# Fitting a nanobody to a carrier domain

The surface covered by this nanobody is a mostly helical face of a carrier domain-containing protein from Eubacteriales. Nonpolar side chains lie exposed in the middle of the face, with acidic residues and a stretch of loop alongside.

Target sequence: MNTFVLDFIEKNNLVKINSIDESLFLKGKIQQSFFMYLIIEIEDKYGISFEDEELVIENFDTIQLIESMVICKLEKS

Starting nanobody (VHH, 120 residues): QVQLQESGGGLVQAGGSLRLSCAASGRTFGGHPMAWFRQTPGKEREFVAAILGRRGSTLYADSVKGRLTISRGNAKNTVSLQMNVLKPDDTAVYYCAAIRKRSDYRDDYWGQGTQVTVSS

Predicted structure:
Amino acid sequence: MNTFVLDFIEKNNLVKINSIDESLFLKGKIQQSFFMYLIIEIEDKYGISFEDEELVIENFDTIQLIESMVICKLEKS
Amino acid sequence: QVQLQESGGGLVQAGGSLRLSCAASGRTFGGHPMAWFRQTPGKEREFVAAILGRRGSTLYADSVKGRLTISRGNAKNTVSLQMNVLKPDDTAVYYCAAIRKRSDYRDDYWGQGTQVTVSS
């Protein structure tokens, strides 16, 4: 599990994430407005850029999905 | 030290269009994300659209997708929101924001807001 992403989400939303497959946005645990901040932080941290087509909230709805998206971008860079 | 000035708000009939603009002055944040939010009385501020990074990738709230378009202006610290097919539900004060990079803070820079009123 990528602790950077987990820590960023927990600190900024004052929540505890109990598993890597727990829904973050689609079931209302975290406000969907936070999605923008998450993408900004990830792109800055890892030096990556997501394409518009990839920036769909469903692609980032769990820690596991977020890590998969980051790993995919890093392997292609 | 960043000051944001929104413009372009006003009264429009349903189905109409408006173009909002936001200019940042002060220290330059070239390539920094910029966003629009909106707020109606008695409700929390709602995300509308953002334009990210140097590549200019865009994000939209589902409620506005396909109707509103965010773009950067010719100057590096400007952003516009083209608003089409406006509905009474789009009535709100619209705020421009310049997003800070610091991960532990929500201290974004905000404009004073511009009123958009859509009559039925």

Residues are numbered sequentially along each chain, without an antibody numbering scheme. All structures and binding outcomes here come from computation, and none has been measured.

At the start, the target's M36 lies against the binder's A35, F37, F47, A50, L59 and I99. The binder's CDR2 runs beside target residues S49 to D52, while CDR3 reaches Y37, I40 and D44. Each design is compared with the reference, the best design so far, which is initially the starting nanobody. All edits are to the binder.

## Design 1: T58I + D104L

T58 in CDR2 hydrogen-bonds through its backbone to the target's D52, and D104 in CDR3 only grazes the target's N12. With both replaced, predicted affinity is about the same, and the reference stays.

I58 keeps the hydrogen bond, which needs no particular side chain. L104 settles against the target's N12, F34 and Y37, but added contact does not by itself guarantee a gain.

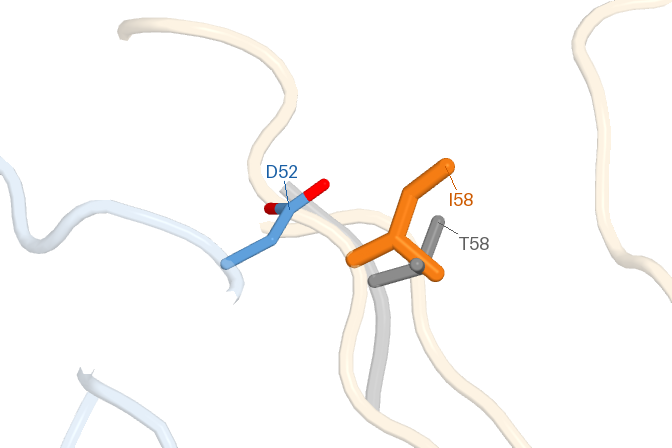
T58I beside the target's D52, with the old side chain in gray, the new one in orange and target residues in blue. Each close-up shows one of several predicted models, with close polar atoms joined by dashes; the text follows the consensus of the predictions, so the two can differ.

## Design 2: S103M + D108Y

Both positions are in CDR3. The backbone of S103 hydrogen-bonds to the target's N12, while D108 lies against the target's Y37 and hydrogen-bonds to it. The pair is predicted to weaken binding and is dropped.

The model finds no reliable placement for this binder. Exchanging a small carboxylate for a bulky ring may disturb the pairing with Y37, although S103M could also be responsible.

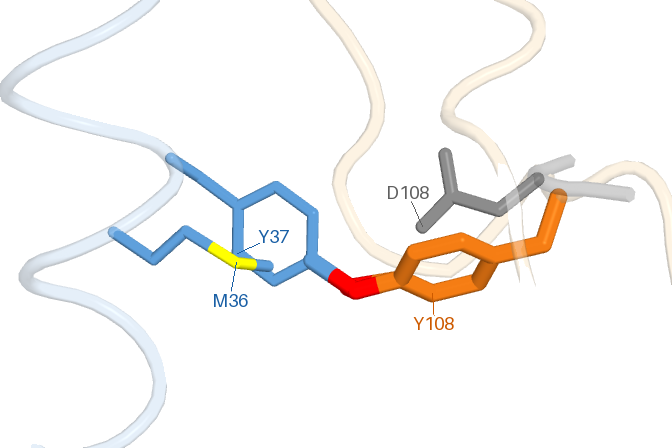
D108Y with the target's M36 and Y37.

## Design 3: P33S + I99V + R106F

P33 in CDR1 rests on the target's I40. In CDR3, I99 touches the target's M36, Y37 and I40, and R106 just brushes its N12. Predicted affinity increases, and this design becomes the reference.

The binder's S33 has little contact with I40, and V99 retains M36 and I40. F106 now lies against the target's F8, Y37 and I40, a nonpolar patch well suited to an aromatic ring. Elsewhere, the binder's K101 gains a salt bridge to the target's E41, and T58 adds a hydrogen bond to the target's D52. This comparison alone cannot divide the credit among the edits.

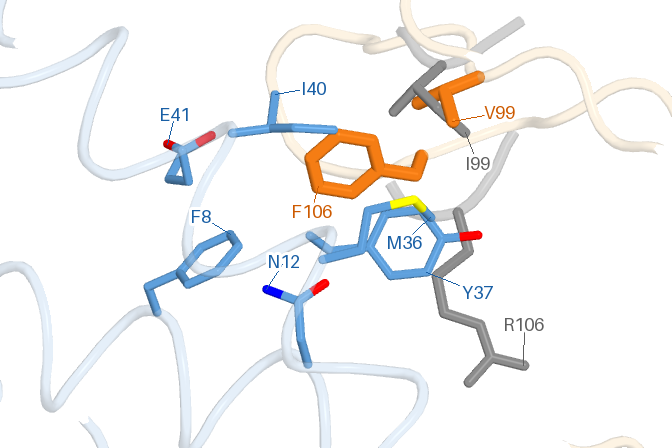
I99V and R106F among the target's F8, N12, M36, Y37, I40 and E41.

## Design 4: L52N

L52 in CDR2 sits on the target's I39 and I40. Asparagine here is predicted to weaken binding greatly, so leucine is kept.

No dependable pose emerges. Asparagine is close to leucine in size, but its polar amide is probably a poor partner for isoleucine side chains, which offer no hydrogen bonds.

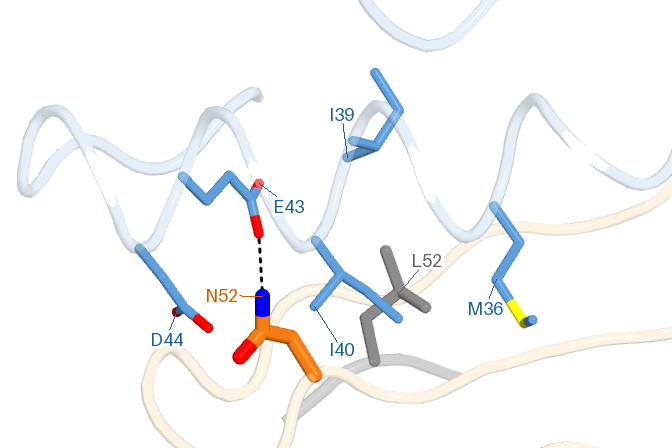
L52N near the target's M36, I39, I40, E43 and D44.

## Design 5: L52I + D108Y

These edits replace the leucine on the target's I39 and I40 and the aspartate bonded to its Y37. Predicted affinity decreases sharply, and neither is adopted.

The binder's position on the target is uncertain. Isoleucine is as nonpolar as leucine but branches closer to the backbone, which may spoil the fit. D108Y also appeared in the weaker design 2, so L52I cannot be singled out.

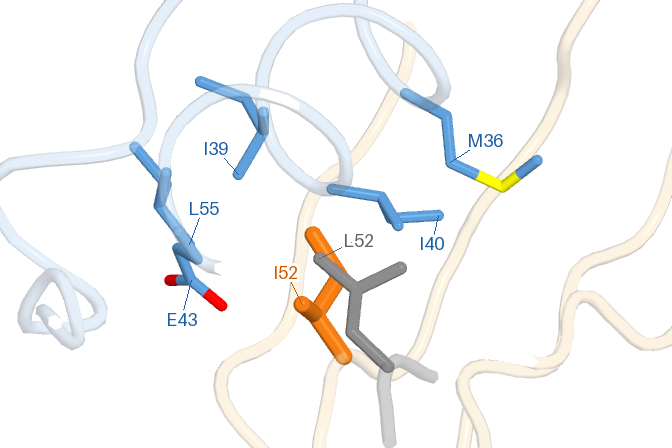
L52I with the target's M36, I39, I40, E43 and L55.

## Design 6: F106W

F106 in CDR3 covers the target's F8, Y37 and I40. Enlarging it to tryptophan is predicted to weaken binding, and the reference is unchanged.

W106 touches the same residues and also the target's E41. The contacts do not explain the loss, though the larger ring may fit less comfortably next to that charged side chain.

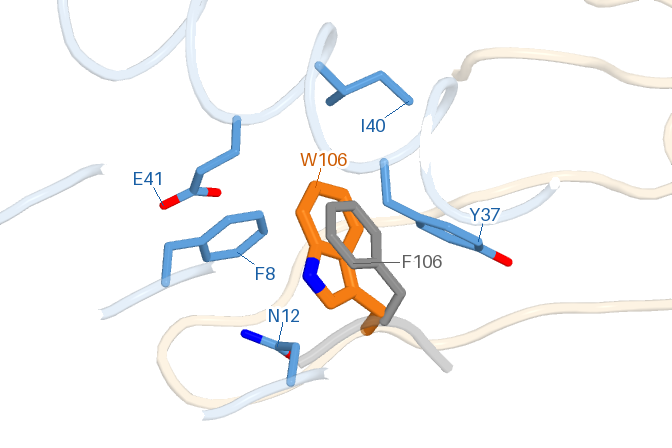
F106W against the target's F8, N12, Y37, I40 and E41.

## Design 7: L52I + L59Q + D104F

In CDR2, L52 contacts the target's I39 and I40, and L59 contacts its F35, M36 and L55. D104 in CDR3 skims the target's K11 and N12. The combination brings a large decrease in predicted affinity and is discarded.

There is no trustworthy pose to inspect. Both leucines rest on nonpolar surface, so reshaping one while making the other polar is a plausible cause, though D104F may contribute.

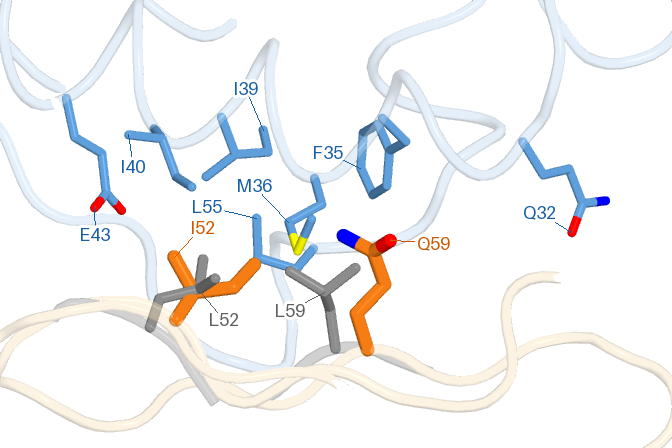
L52I and L59Q with target residues including F35, M36, I39, I40 and L55.

## Design 8: L52Y

Here tyrosine replaces the leucine lying on the target's I39 and I40. Binding is predicted to weaken substantially, and L52 remains.

The model cannot place the binder with confidence. A long, rigid ring may need more room than this site offers. Taken with the asparagine result, this suggests that both size and polarity matter at position 52.

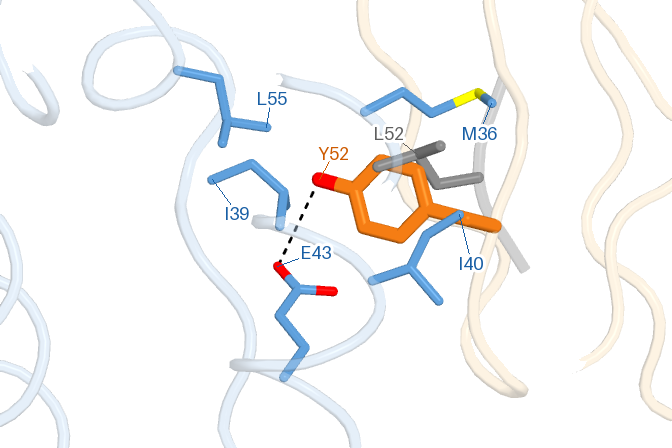
L52Y beside the target's M36, I39, I40, E43 and L55.

## Design 9: F106R

This edit returns position 106 to arginine, removing the ring that rests on the target's F8, Y37 and I40. Predicted affinity decreases, so the reference keeps F106.

R106 makes no lasting contact with the target. The binder's Y105 moves onto Y37, and its D62 is no longer near the like-charged target residue E58, but the salt bridge from K101 to the target's E41 is lost. Because this reversal isolates one edit of design 3, it indicates that phenylalanine contributes to that gain.

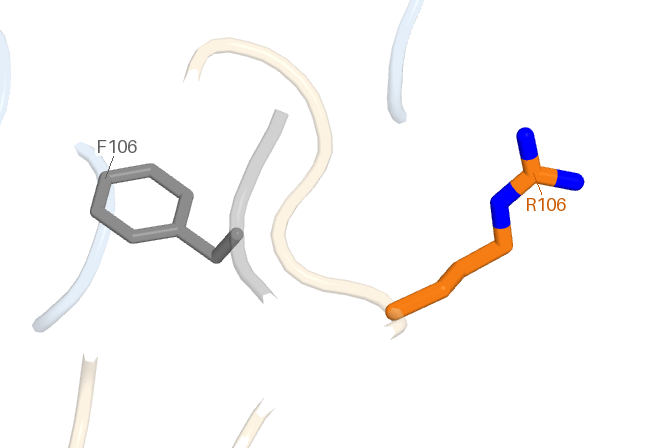
F106R, with the old binder laid onto the new pose and no target residue close enough to draw.

## Design 10: R55N + F106V

R55 in CDR2 leans on the target's S49, and F106 lies on the patch formed by its F8, Y37 and I40. Together the edits are predicted to weaken binding, and they are set aside.

N55 keeps S49 and adds a hydrogen bond to the backbone of the target's F50, while V106 scarcely reaches Y37. The binder's L52 loses the target's I39, and T58 loses a hydrogen bond to the target's D52. Valine is probably too short to cover the patch, but the effect of R55N is not separable.

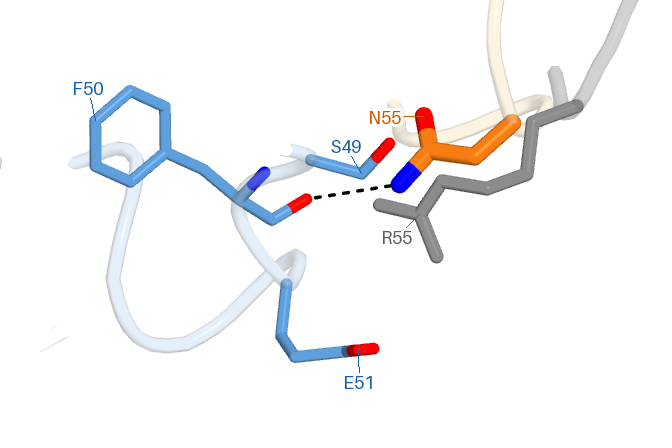
R55N alongside the target's S49, F50 and E51.

## Design 11: L59I

L59 in CDR2 nestles among the target's F35, M36 and L55. Isoleucine leaves predicted affinity essentially unchanged, and the reference stays.

I59 holds those contacts and also touches the target's I39. This site appears to accept either branching pattern in a nonpolar side chain of this size.

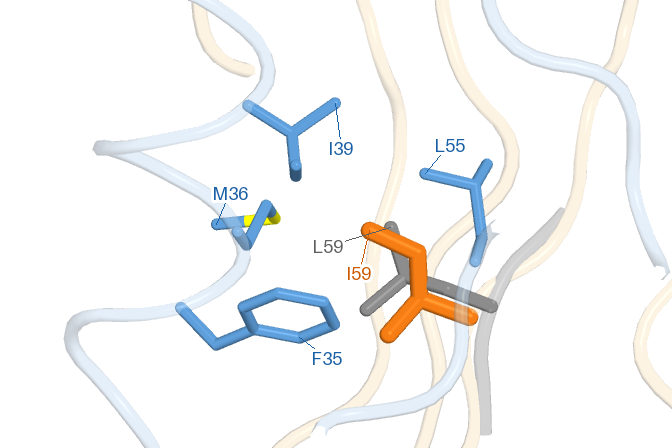
L59I among the target's F35, M36, I39 and L55.

## Design 12: F106A

Alanine trims the ring that covers the target's F8, Y37 and I40 down to a methyl group. Predicted affinity decreases, and the edit is not kept.

A106 has no stable contact with the target. The binder's S103 gains a hydrogen bond to the target's E41, but K101 loses its salt bridge there, and T58 loses a hydrogen bond to the target's D52. Of the residues tried at 106, phenylalanine seems to match the patch best in size and character.

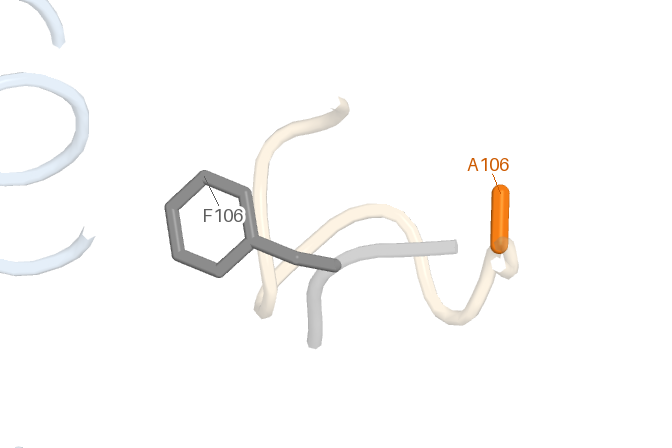
F106A, with the old binder laid onto the new pose and no target residue near enough to show.

## Design 13: L59G

Glycine removes the side chain that contacts the target's F35, M36 and L55. This is predicted to weaken binding severely, so the reference stands.

No reliable complex is obtained. The edit probably leaves a gap over nonpolar surface that leucine and isoleucine both fill, and it may also loosen the CDR2 backbone.

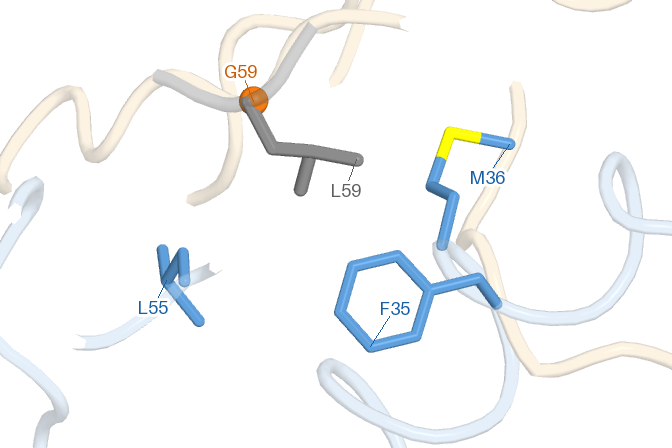
L59G with the target's F35, M36 and L55, the variant laid onto the earlier design's pose.

## Design 14: G53R

G53 in CDR2 has no consistent contact with the target. With arginine in its place, predicted affinity increases, making this the new reference.

R53 forms a salt bridge with the target's D44, and its neighbours adjust. The binder's R54 now lies on the target's E43 and hydrogen-bonds to the backbone of G47, and the binder's S33 meets the target's I40. Meanwhile, L52 loses the target's I39 and I40, and T58 loses a hydrogen bond to its D52. The gain could come from the charge pair, the rearrangement or both.

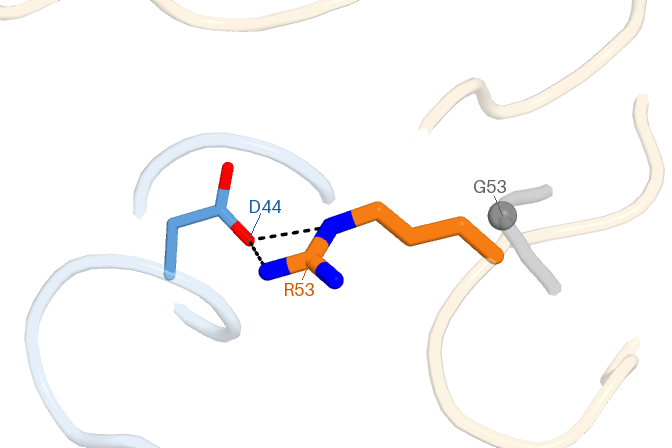
G53R next to the target's D44.

## Design 15: R55K + L59I

In CDR2, R55 touches the target's S49, and L59 touches its F35, M36 and L55. The pair is predicted to strengthen binding, and both edits enter the reference.

K55 lies along the target's S49 and E51 and forms a salt bridge with E51. I59 adds the target's I39, and the binder's L52 regains I40. Since L59I alone made little difference in design 11, lysine is a likely contributor, but that test preceded G53R and the edits may act together.

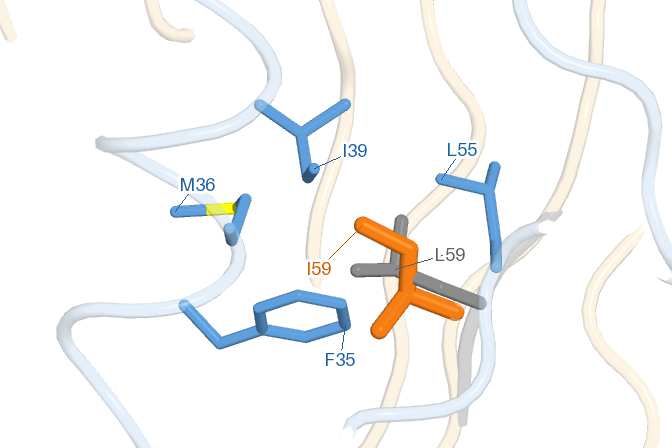
L59I with the target's F35, M36, I39 and L55.

## Design 16: L52Y

In the current reference, L52 contacts only the target's I40. Tyrosine at this position causes a steep decrease in predicted affinity and is rejected.

As in design 8, the pose is unreliable. Even with the surrounding loop edited, there seems to be no room for the ring, so a residue with little contact can still be hard to replace.

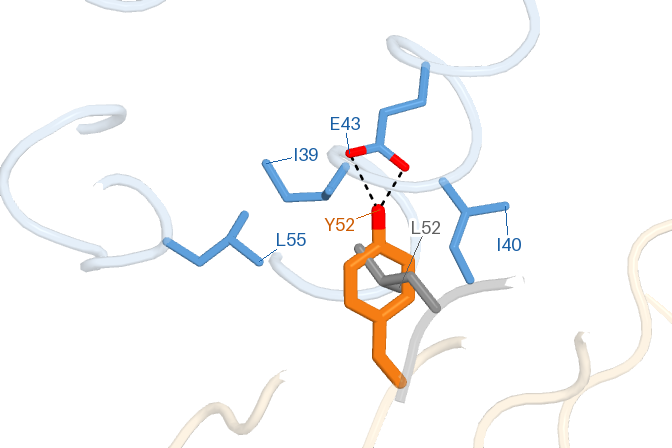
L52Y near the target's I39, I40, E43 and L55.

## Design 17: R53N

R53 in CDR2 forms a salt bridge with the target's D44. Changing it to neutral asparagine has little effect on predicted affinity, and the reference retains arginine.

N53 makes no persistent contact, while the binder's K101 comes to rest against D44. The salt bridge therefore looks dispensable. The gain in design 14 may owe more to replacing a flexible glycine, or K101 may compensate here.

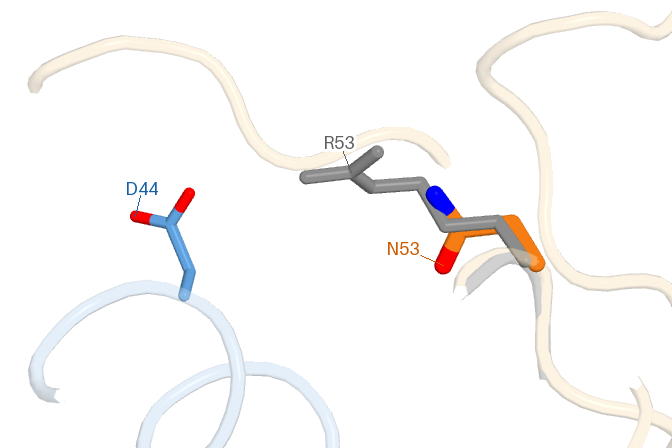
R53N beside the target's D44.

## Design 18: D108E

D108 in CDR3 lies against the target's Y37 and hydrogen-bonds to it. Lengthening it to glutamate is predicted to strengthen binding, and this design takes over as the reference.

E108 makes the same kinds of contact with Y37, while the binder's L52 slips off the target's I40. These changes do not explain the gain, although the extra methylene may let the carboxylate reach the tyrosine at a better angle.

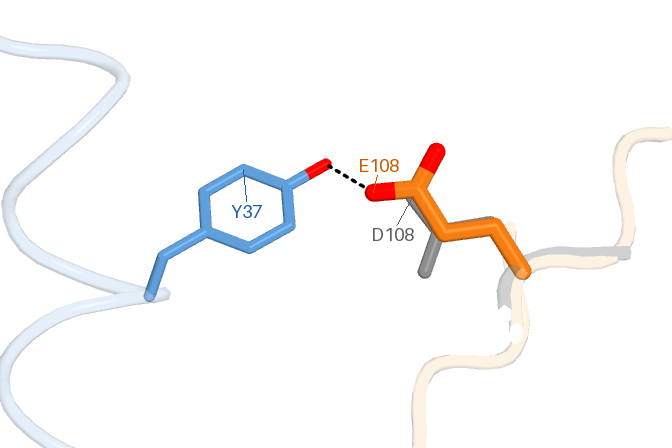
D108E with the target's Y37.

## Design 19: S33Y

The binder's S33, in CDR1, rests on the target's I40. Predicted affinity decreases greatly with tyrosine there, and serine is retained.

Y33 still touches I40, and the binder's K101 joins it. However, the binder's F37 loses the target's M36, R53 loses its salt bridge to D44, and R54 leaves E43. The ring probably acts as a wedge where the smaller proline and serine both fit.

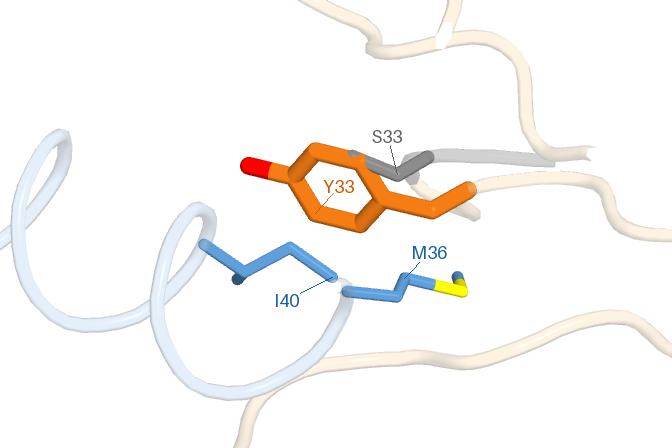
S33Y against the target's M36 and I40.

## What the target wants from a binder

Design 18 is the best overall, carrying P33S + G53R + R55K + L59I + I99V + R106F + D108E. Its modelled interface is confident, and its predicted affinity is far higher than that of the starting nanobody.

Final sequence: QVQLQESGGGLVQAGGSLRLSCAASGRTFGGHSMAWFRQTPGKEREFVAAILRRKGSTIYADSVKGRLTISRGNAKNTVSLQMNVLKPDDTAVYYCAAVRKRSDYFDEYWGQGTQVTVSS

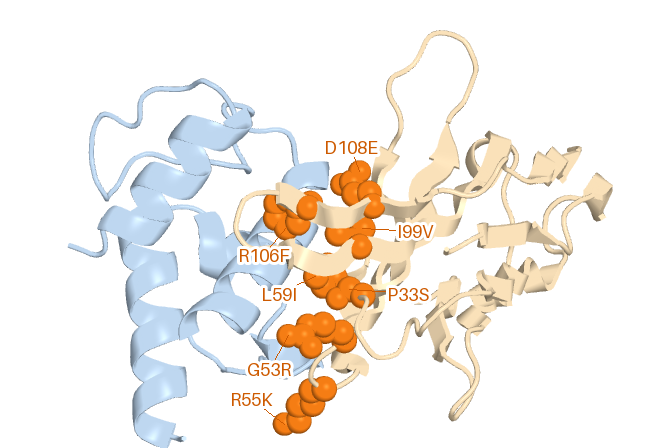
The final complex, with the target in pale blue, the binder in pale orange and side chains that differ from the start as orange spheres.

The predictions favor close-fitting nonpolar side chains over the middle of the target's face. These are leucine at binder position 52 beside I39, leucine or isoleucine at 59 against F35, M36 and L55, and phenylalanine at 106 across F8, Y37 and I40. The binder's A35, F37, F47 and A50 surround the target's M36, though none was varied.

Around this center, the predictions favor polar partners. Glutamate at binder position 108 pairs with the target's Y37, and lysines at 55 and 101 pair with its E51 and E41, although neither lysine was tested alone. Position 53 accepts arginine or asparagine, while the binder's R54, S57 and T58 hydrogen-bond along the target from G47 to D52.

The predictions disfavor tyrosine at binder positions 33 and 52, asparagine at 52, glycine at 59, and tryptophan, arginine or alanine at 106. L52I, L59Q, F106V and D108Y also warrant caution, although each appeared only alongside other edits. On this surface, side chains that fit their sites fare better in the predictions than those that merely add bulk or contacts.